# Side-chain requirements for a minibinder against a Halomonas Sel1 repeat protein

An exposed helix poses an awkward chemical problem: a binder must cover its aromatic and aliphatic side chains while accommodating the charges beside them. The site considered here, on a Sel1 repeat family protein from Halomonas, was of this kind, with tyrosine, leucine, isoleucine and methionine bordered by basic residues.

Target sequence: MPRYPMKPCLLSLIVALAATPPSWAGNPLEAPPQGRMIDSYLAYGQFKMGRYVQAFDIWQRLAQAGDADAAFQLGVMLEDGRGTPADLEQALFYYRQASEGGSRRAAHRLAALYENGAHGLAADETLSEHYRNLAESPSPLDQAESPR

Starting minibinder, 76 residues: DDGLTPEEREEKNKRTRKKFKKRFYVLQEKMKSGTASELEEFEFYNMEYILENVKSPDRLARILDALLNYFERERQ

Predicted structure:
């Protein structure tokens, strides 16, 4: 049984990671951790520990580096309000980024959201059908850069 | 790739699998007994996800090597 309790006060800690330049910015030998093959597993581990702020931070950095699966996970966290206040508008931004990067899960979620609508989002059958078609088609991988 | 011959890569993979088995059994016992630290619980959950989600033996060995090295650094 997981023993790490979810505490509401932890949700307020996600604000504004971008104000300070990363410590690696002036040193080409200390590249950012995006692209390490274990980073997505580290994010899942943090999430399983109930450390939602830390999981969000890792996925945000991966999504900023173009990782579509990370962008999908951010969309889910923003939609549910885990590690951050719920924000459907930001969730949609990350779902669209993920879908553009080839995430079928993101396309499926967008199709569902536009099919039924949600608070603050009007239903739109045209967009729903568009994303449903993306979710069901062969992945048009963004060439050789999609696999990670 | 690191330029290893197939034989050198397999020997490295054998060492990684041996280190992983030893570390995984230790962590598994600590999880069962409730004596795992937070860092050790985190390490265990990452090992679980990798075992559940990585099918290729060669890819698994590479990911486990990276994971073991990451957590060795975190313990220092």
């Amino acid at each position: 049984m997981p023993r790490y309790p979810m505490k509401p006060c932890l949700l307020s800690l996600i604000v504004a990671l971008a104000a300070t330049p990363p410590s690696w910015a002036g040193n080409p030998l200390e590249a950012p951790p995006q692209g390490r093959m274990i980073d997505s597993y580290l994010a899942y581990g943090q999430f399983k520990m109930g450390r939602y702020v830390q999981a969000f931070d890792i996925w945000q950095r991966l999504a900023q580096a173009g990782d579509a699966d990370a962008a999908f996970q951010l969309g889910v966290m923003l939609e549910d309000g885990r590690g951050t206040p719920a924000d459907l508008e930001q969730a949609l931004f990350y779902y669209r980024q993920a879908s553009e990067g080839g995430s079928r899960r993101a396309a499926h979620r967008l199709a569902a959201l536009y099919e039924n609508g949600a608070h603050g989002l009007a239903a739109d059958e045209t967009l729903s059908e568009h994303y449903r078609n993306l979710a069901e088609s062969p992945s048009p991988l963004d060439q050789a850069e999609s696999p990670r | 790739d690191d330029g290893l011959t197939p034989e050198e890569r397999e020997e490295k993979n054998k060492r990684t699998r041996k280190k992983f088995k030893k570390r995984f059994y230790v962590l598994q016992e600590k999880m069962k007994s409730g004596t795992a630290s937070e860092l050790e619980e985190f390490e265990f959950y990452n090992m679980e996800y990798i075992l559940e989600n990585v099918k290729s033996p060669d890819r698994l060995a590479r990911i486990l090597d990276a994971l073991l090295n990451y957590f060795e650094r975190e313990r220092q």

All structures and binding outcomes described here were computed rather than measured. Each candidate carried one mutation in the binder and was compared with the parent, meaning the best design up to that point.

## 1. I63D

Predicted binding after I63D was about the same. The mutation put a carboxylate in place of a branched hydrocarbon in helix 3. Neither this candidate nor the starting design could be placed reliably on the target, so no contact explained the tolerance. The starting design remained the parent.

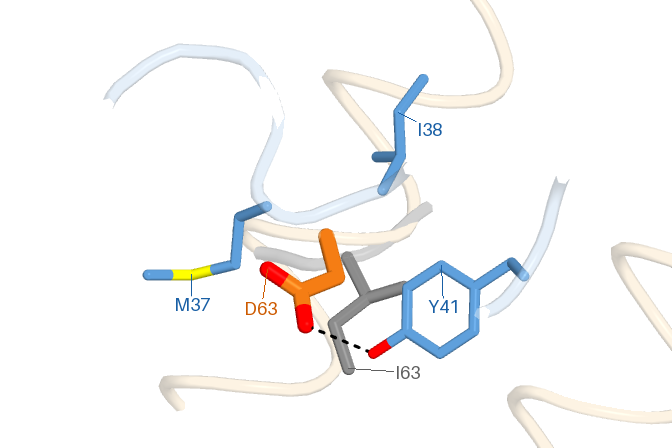
I63D, with the old side chain in gray, the new in orange, and target residues Met37, Ile38 and Tyr41 in blue. These views use one predicted model apiece and draw its polar contacts as dashes; a bond that most other predictions lack is treated as absent in the text.

## 2. E38L

E38L was a likely setback. Leucine removed a negative charge from helix 2 and added nonpolar surface. Without a dependable pose for either design, the two effects could not be separated, and Glu38 was retained.

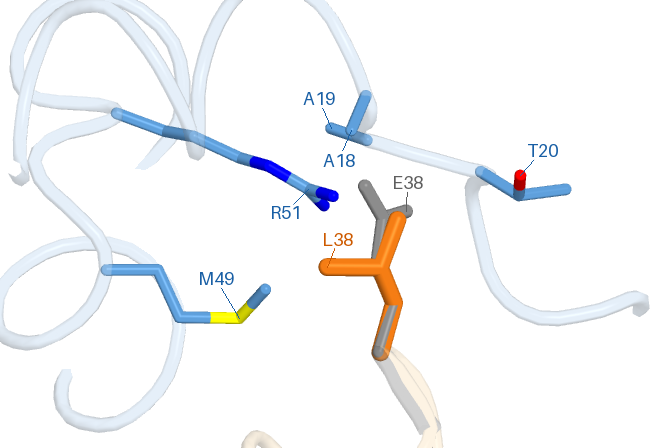
E38L, with the binders superposed near target Ala18, Ala19, Thr20, Met49 and Arg51.

## 3. N46L

Relative to the parent, N46L lowered the predicted affinity. Leucine is close to asparagine in size but lacks its hydrogen-bonding amide. That group may have mattered in helix 2, although the binding geometry was unresolved. The mutation was dropped.

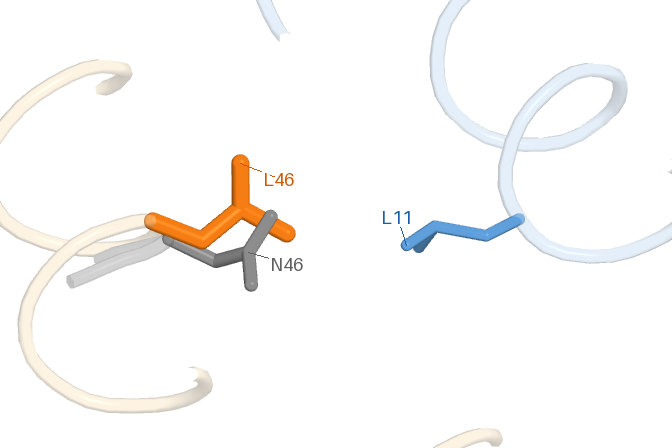
N46L, with the binders superposed near target Leu11.

## 4. Y70E

After Y70E, the binder showed a computed loss in affinity. A broad aromatic ring in helix 3 gave way to a flexible acid, plausibly sacrificing packing surface, but neither complex was defined well enough to confirm this. Tyr70 stayed.

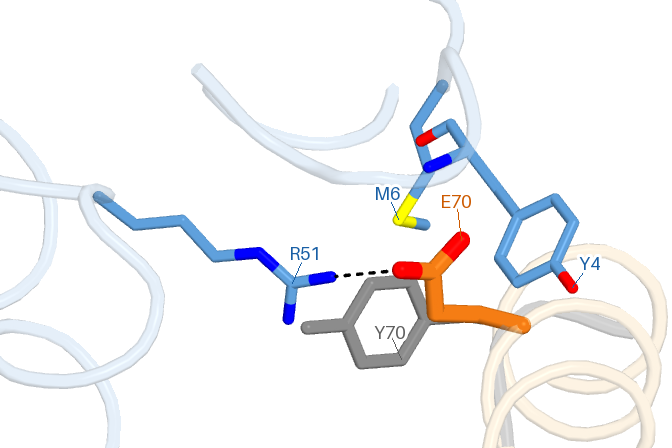
Y70E in superposition, with target Tyr4, Met6 and Arg51.

## 5. N46H

With N46H, the modelled affinity fell. Histidine preserved hydrogen-bonding capacity, but on a bulkier ring. Taken with the leucine result, this suggested that position 46 favored the particular size and geometry of asparagine, which was kept. The pose remained uncertain.

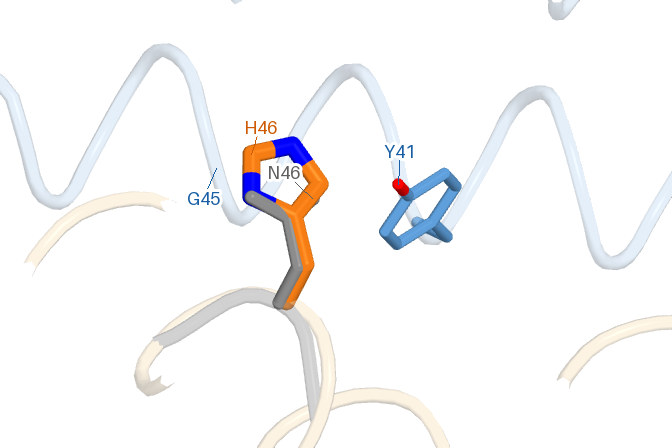
N46H in superposition, with target Tyr41 and Gly45.

## 6. I63M

The predicted effect of I63M was weaker binding. Methionine kept this helix 3 position nonpolar while making it longer and more flexible. No trustworthy contacts were available to explain the loss, and the parent was unchanged.

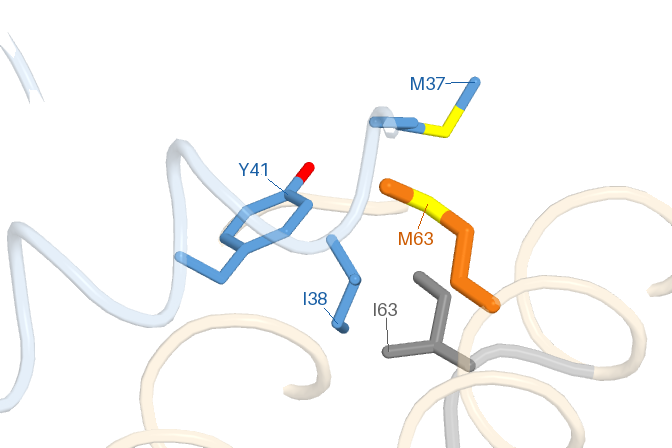
I63M beside target Met37, Ile38 and Tyr41.

## 7. E38Q

Computed binding after E38Q was essentially unchanged, and the mutation was not adopted. Glutamine retains the shape and polarity of glutamate without its charge. Although neither design had a settled pose, the comparison suggested that leucine had cost something other than charge alone.

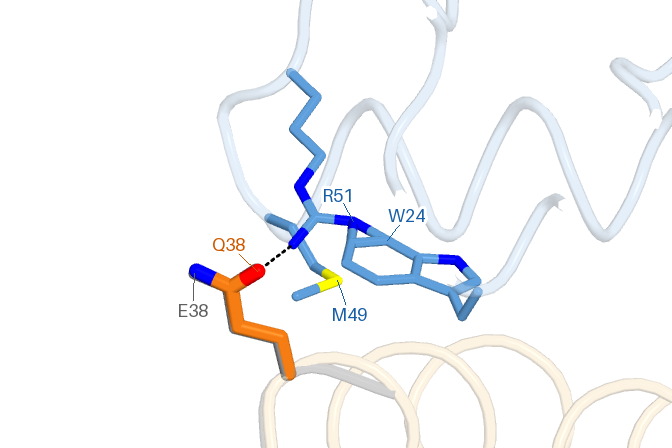
E38Q, with the binders overlaid near target Trp24, Met49 and Arg51.

## 8. E38F

E38F was predicted to be a setback and was discarded. Both hydrophobic replacements at this position had now fared worse, whereas glutamine had been tolerated. A preference for polarity was a reasonable inference, though no reliable interface supported it.

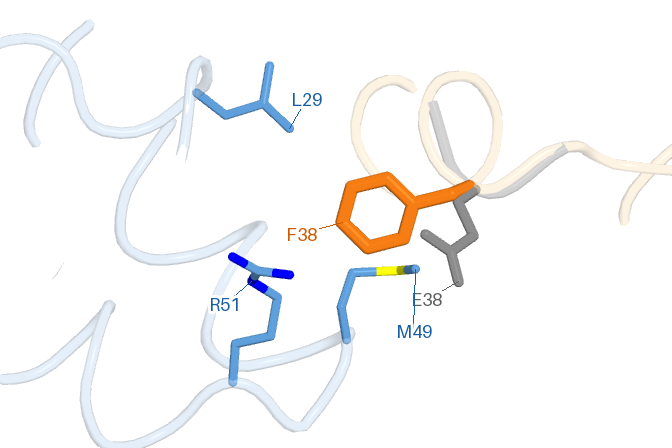
E38F, with the binders overlaid near target Leu29, Met49 and Arg51.

## 9. Y49L

Compared with the parent, Y49L reduced the expected affinity. Leucine preserved hydrophobic character in helix 2 but lacked the flat ring and hydroxyl of tyrosine. The uncertain placement left open which feature mattered, and Tyr49 was retained.

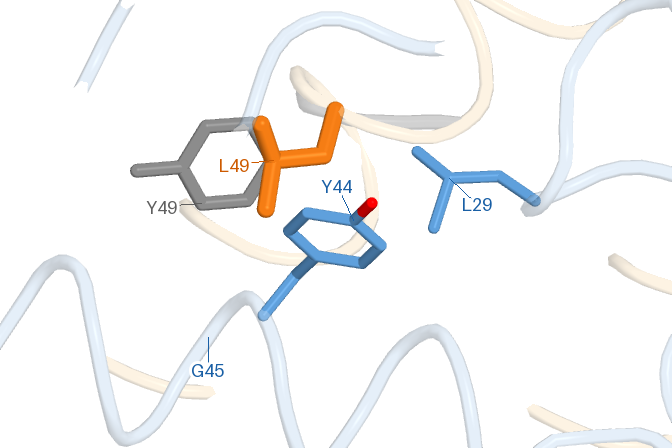
Y49L in superposition, with target Leu29, Tyr44 and Gly45.

## 10. I63T

After I63T, the binder showed a loss in predicted affinity, so Ile63 stayed. Threonine is branched like isoleucine but smaller and more polar. Polarity alone was a poor explanation, since aspartate had been tolerated, and the unresolved poses offered no better one.

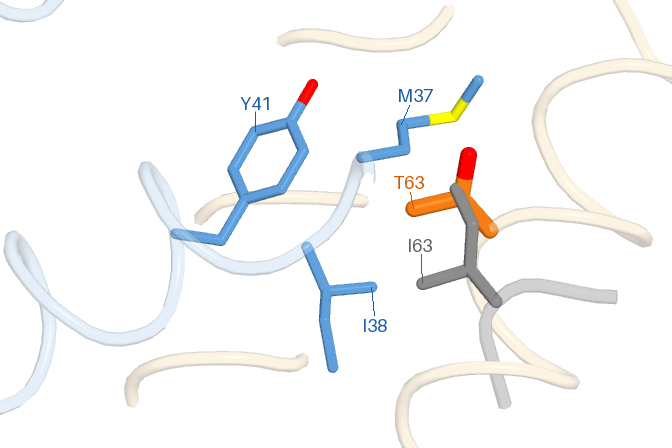
I63T beside target Met37, Ile38 and Tyr41.

## 11. N53T

With N53T, the predicted affinity rose. Whereas the parent had lacked a reliable pose, this candidate adopted one, with Thr53 at the end of helix 2 just grazing target Tyr41. The methyl group of threonine may have suited that ring better than an amide, although so light a contact hardly explained the whole gain. This candidate became the parent.

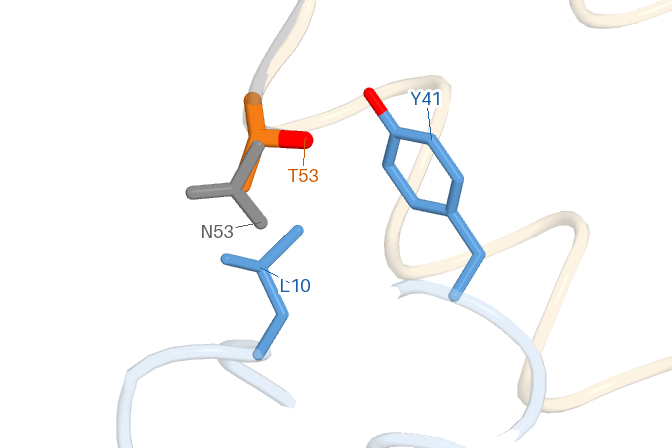
N53T, with the binders superposed near target Leu10 and Tyr41.

## 12. Y25P

Y25P was predicted to make binding neither stronger nor weaker. Position 25 lay in helix 1, where neither tyrosine nor proline touched the target consistently. Proline lacks a backbone amide hydrogen and often disturbs helices, yet no penalty was evident. The parent kept Tyr25.

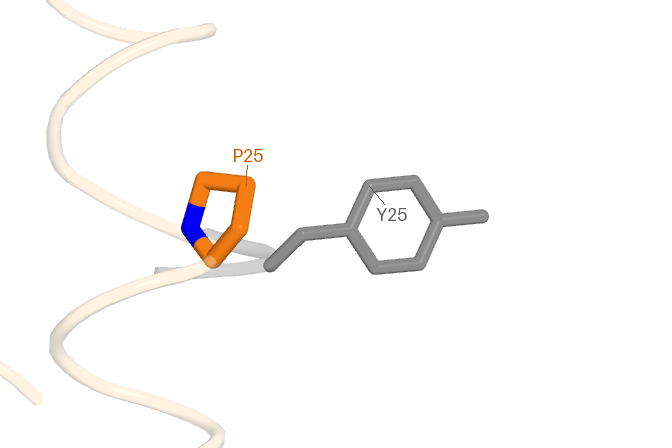
Y25P, with no target residue close enough to be drawn.

## 13. T53Y

Modelled binding after T53Y was weaker. Threonine had brushed target Tyr41, whereas the candidate bearing tyrosine could no longer be placed with confidence. The larger ring was perhaps difficult to accommodate, though size could not be the only criterion, as threonine had also outperformed the compact asparagine. Thr53 was retained.

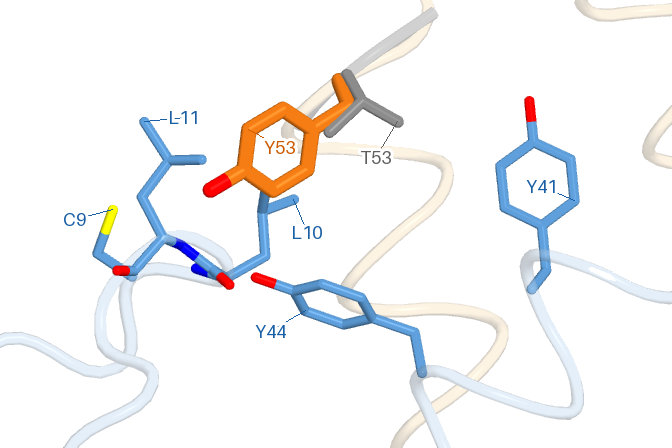
T53Y in superposition, with target Cys9, Leu10, Leu11, Tyr41 and Tyr44.

## 14. E41Q

E41Q was likely a wash and was not carried forward. The pose shifted, but glutamine in helix 2 lay against target Met49 as glutamate had. That contact presumably relied on the methylene groups common to both side chains more than on charge.

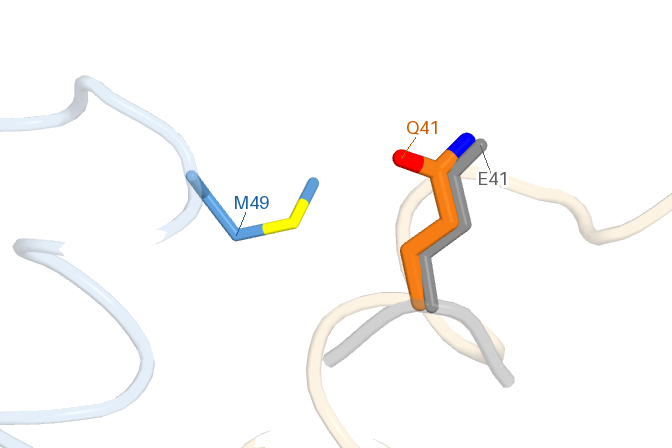
E41Q beside target Met49.

## 15. A66F

Relative to the parent, A66F lowered the predicted affinity sharply. Ala66 in helix 3 had made only glancing contact with target Ile38, and with phenylalanine the defined pose was lost. The space that held a methyl group probably could not admit a benzyl group, and alanine stayed.

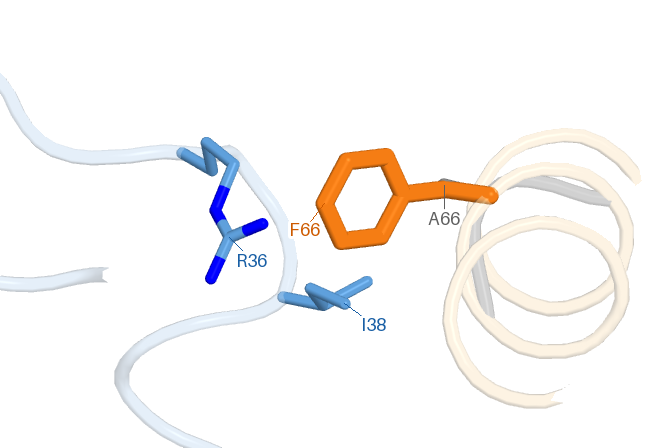
A66F in superposition, with target Arg36 and Ile38.

## 16. I50M

After I50M, the binder showed a large gain in computed affinity. Both side chains packed against target Tyr41 from helix 2, so the difference appeared to lie in the quality of the fit. Unbranched methionine may have conformed more closely to the ring, and its polarizable sulfur is well suited to aromatic neighbors. This candidate, carrying N53T and I50M, became the parent.

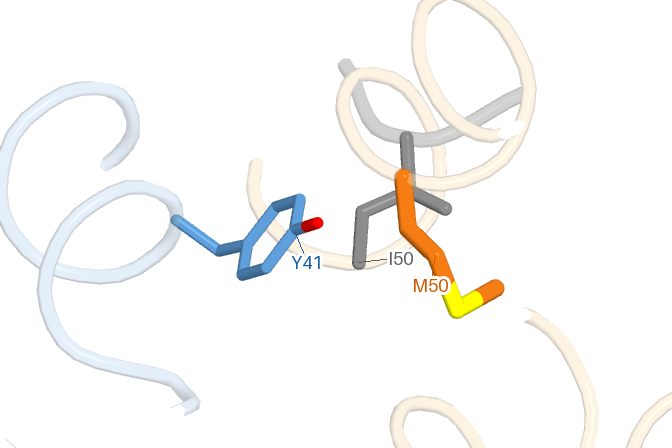
I50M beside target Tyr41.

## 17. E41Q in the Met50 background

With E41Q made in the new parent, the predicted affinity stayed about where it was. Both residues again rested on target Met49, supporting the inference that this contact did not require a charge. Glu41 was kept.

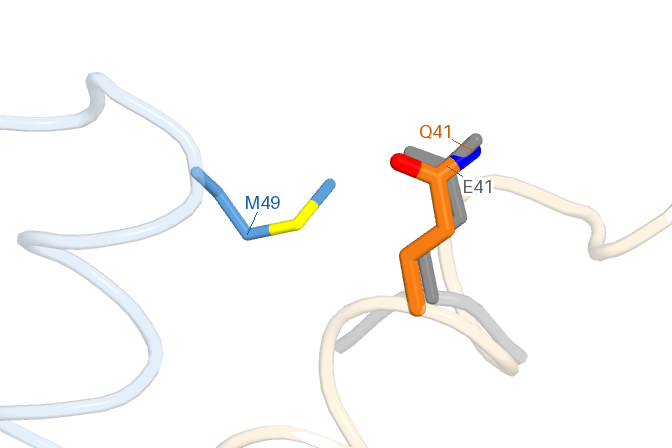
E41Q with target Met49.

## 18. Y25P in the Met50 background

The predicted effect of Y25P in this parent was stronger binding, and the mutation was adopted. Neither residue made a persistent contact with the target, so the interface did not explain the gain. Proline may have altered helix 1 in a way that helped only alongside Met50, since the same mutation had been neutral with Ile50.

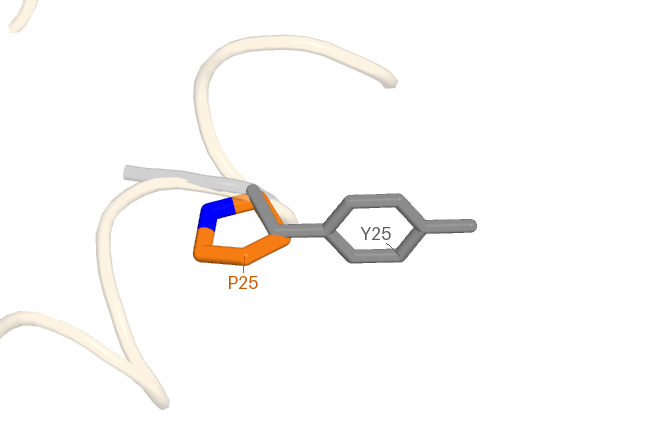
Y25P, with no target residue within drawing distance.

## The resulting design and the demands of the site

The best design combined N53T, I50M and Y25P. Its predicted binding was far better than that of the starting design, and its interface was modelled with confidence.

Final sequence: DDGLTPEEREEKNKRTRKKFKKRFPVLQEKMKSGTASELEEFEFYNMEYMLETVKSPDRLARILDALLNYFERERQ

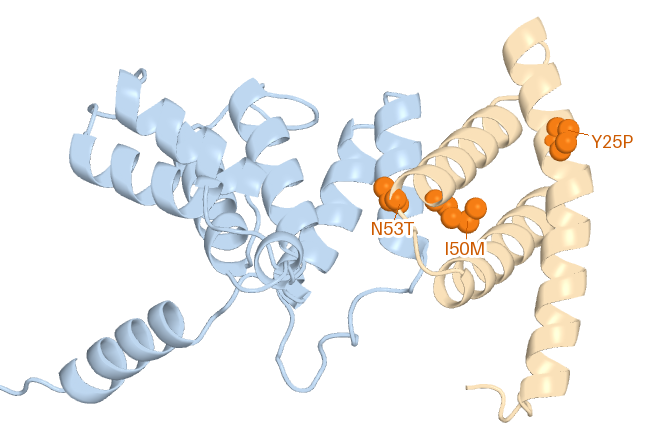
The whole final complex, with the target in pale blue, the binder in pale orange and the side chains that differ from the start as orange spheres.

The predictions favored a largely nonpolar enclosure for target Tyr41, formed by binder Asn46, Tyr49, Met50, Val54, Ile63 and Leu67. Within it, flexible methionine was much preferred to isoleucine at position 50, and threonine was the best residue tried at neighboring position 53. Asn46 also hydrogen-bonded to the backbone of target Leu42, which may explain why neither leucine nor histidine replaced it well. Helix 3 extended the nonpolar cover, placing Ile63 on target Met37, Leu67 on target Ile38, and Tyr70 on target Ile38 and Leu42.

Aromatic residues of helix 2 covered much of the remaining site. Binder Tyr49 reached target Ser40 and Tyr44, Phe42 spanned target Leu42, Gly45, Gln46 and Met49, and Tyr45 met target Lys48 and Met49. At the edge, binder Glu38 and Glu41 lay against target Met49, and Glu38 formed a salt bridge with target Arg51. Glutamine was tolerated at both positions, although position 38 was varied only before a reliable pose had emerged.

The predictions therefore favored keeping aromatic rings at binder positions 49 and 70, a small amide at 46, methionine at 50 and a polar side chain at 38, with proline at 25 helping only in context. They disfavored hydrophobic residues at 38, methionine or threonine at 63, and bulky rings at 53 and especially 66, where a light contact did not imply room for more.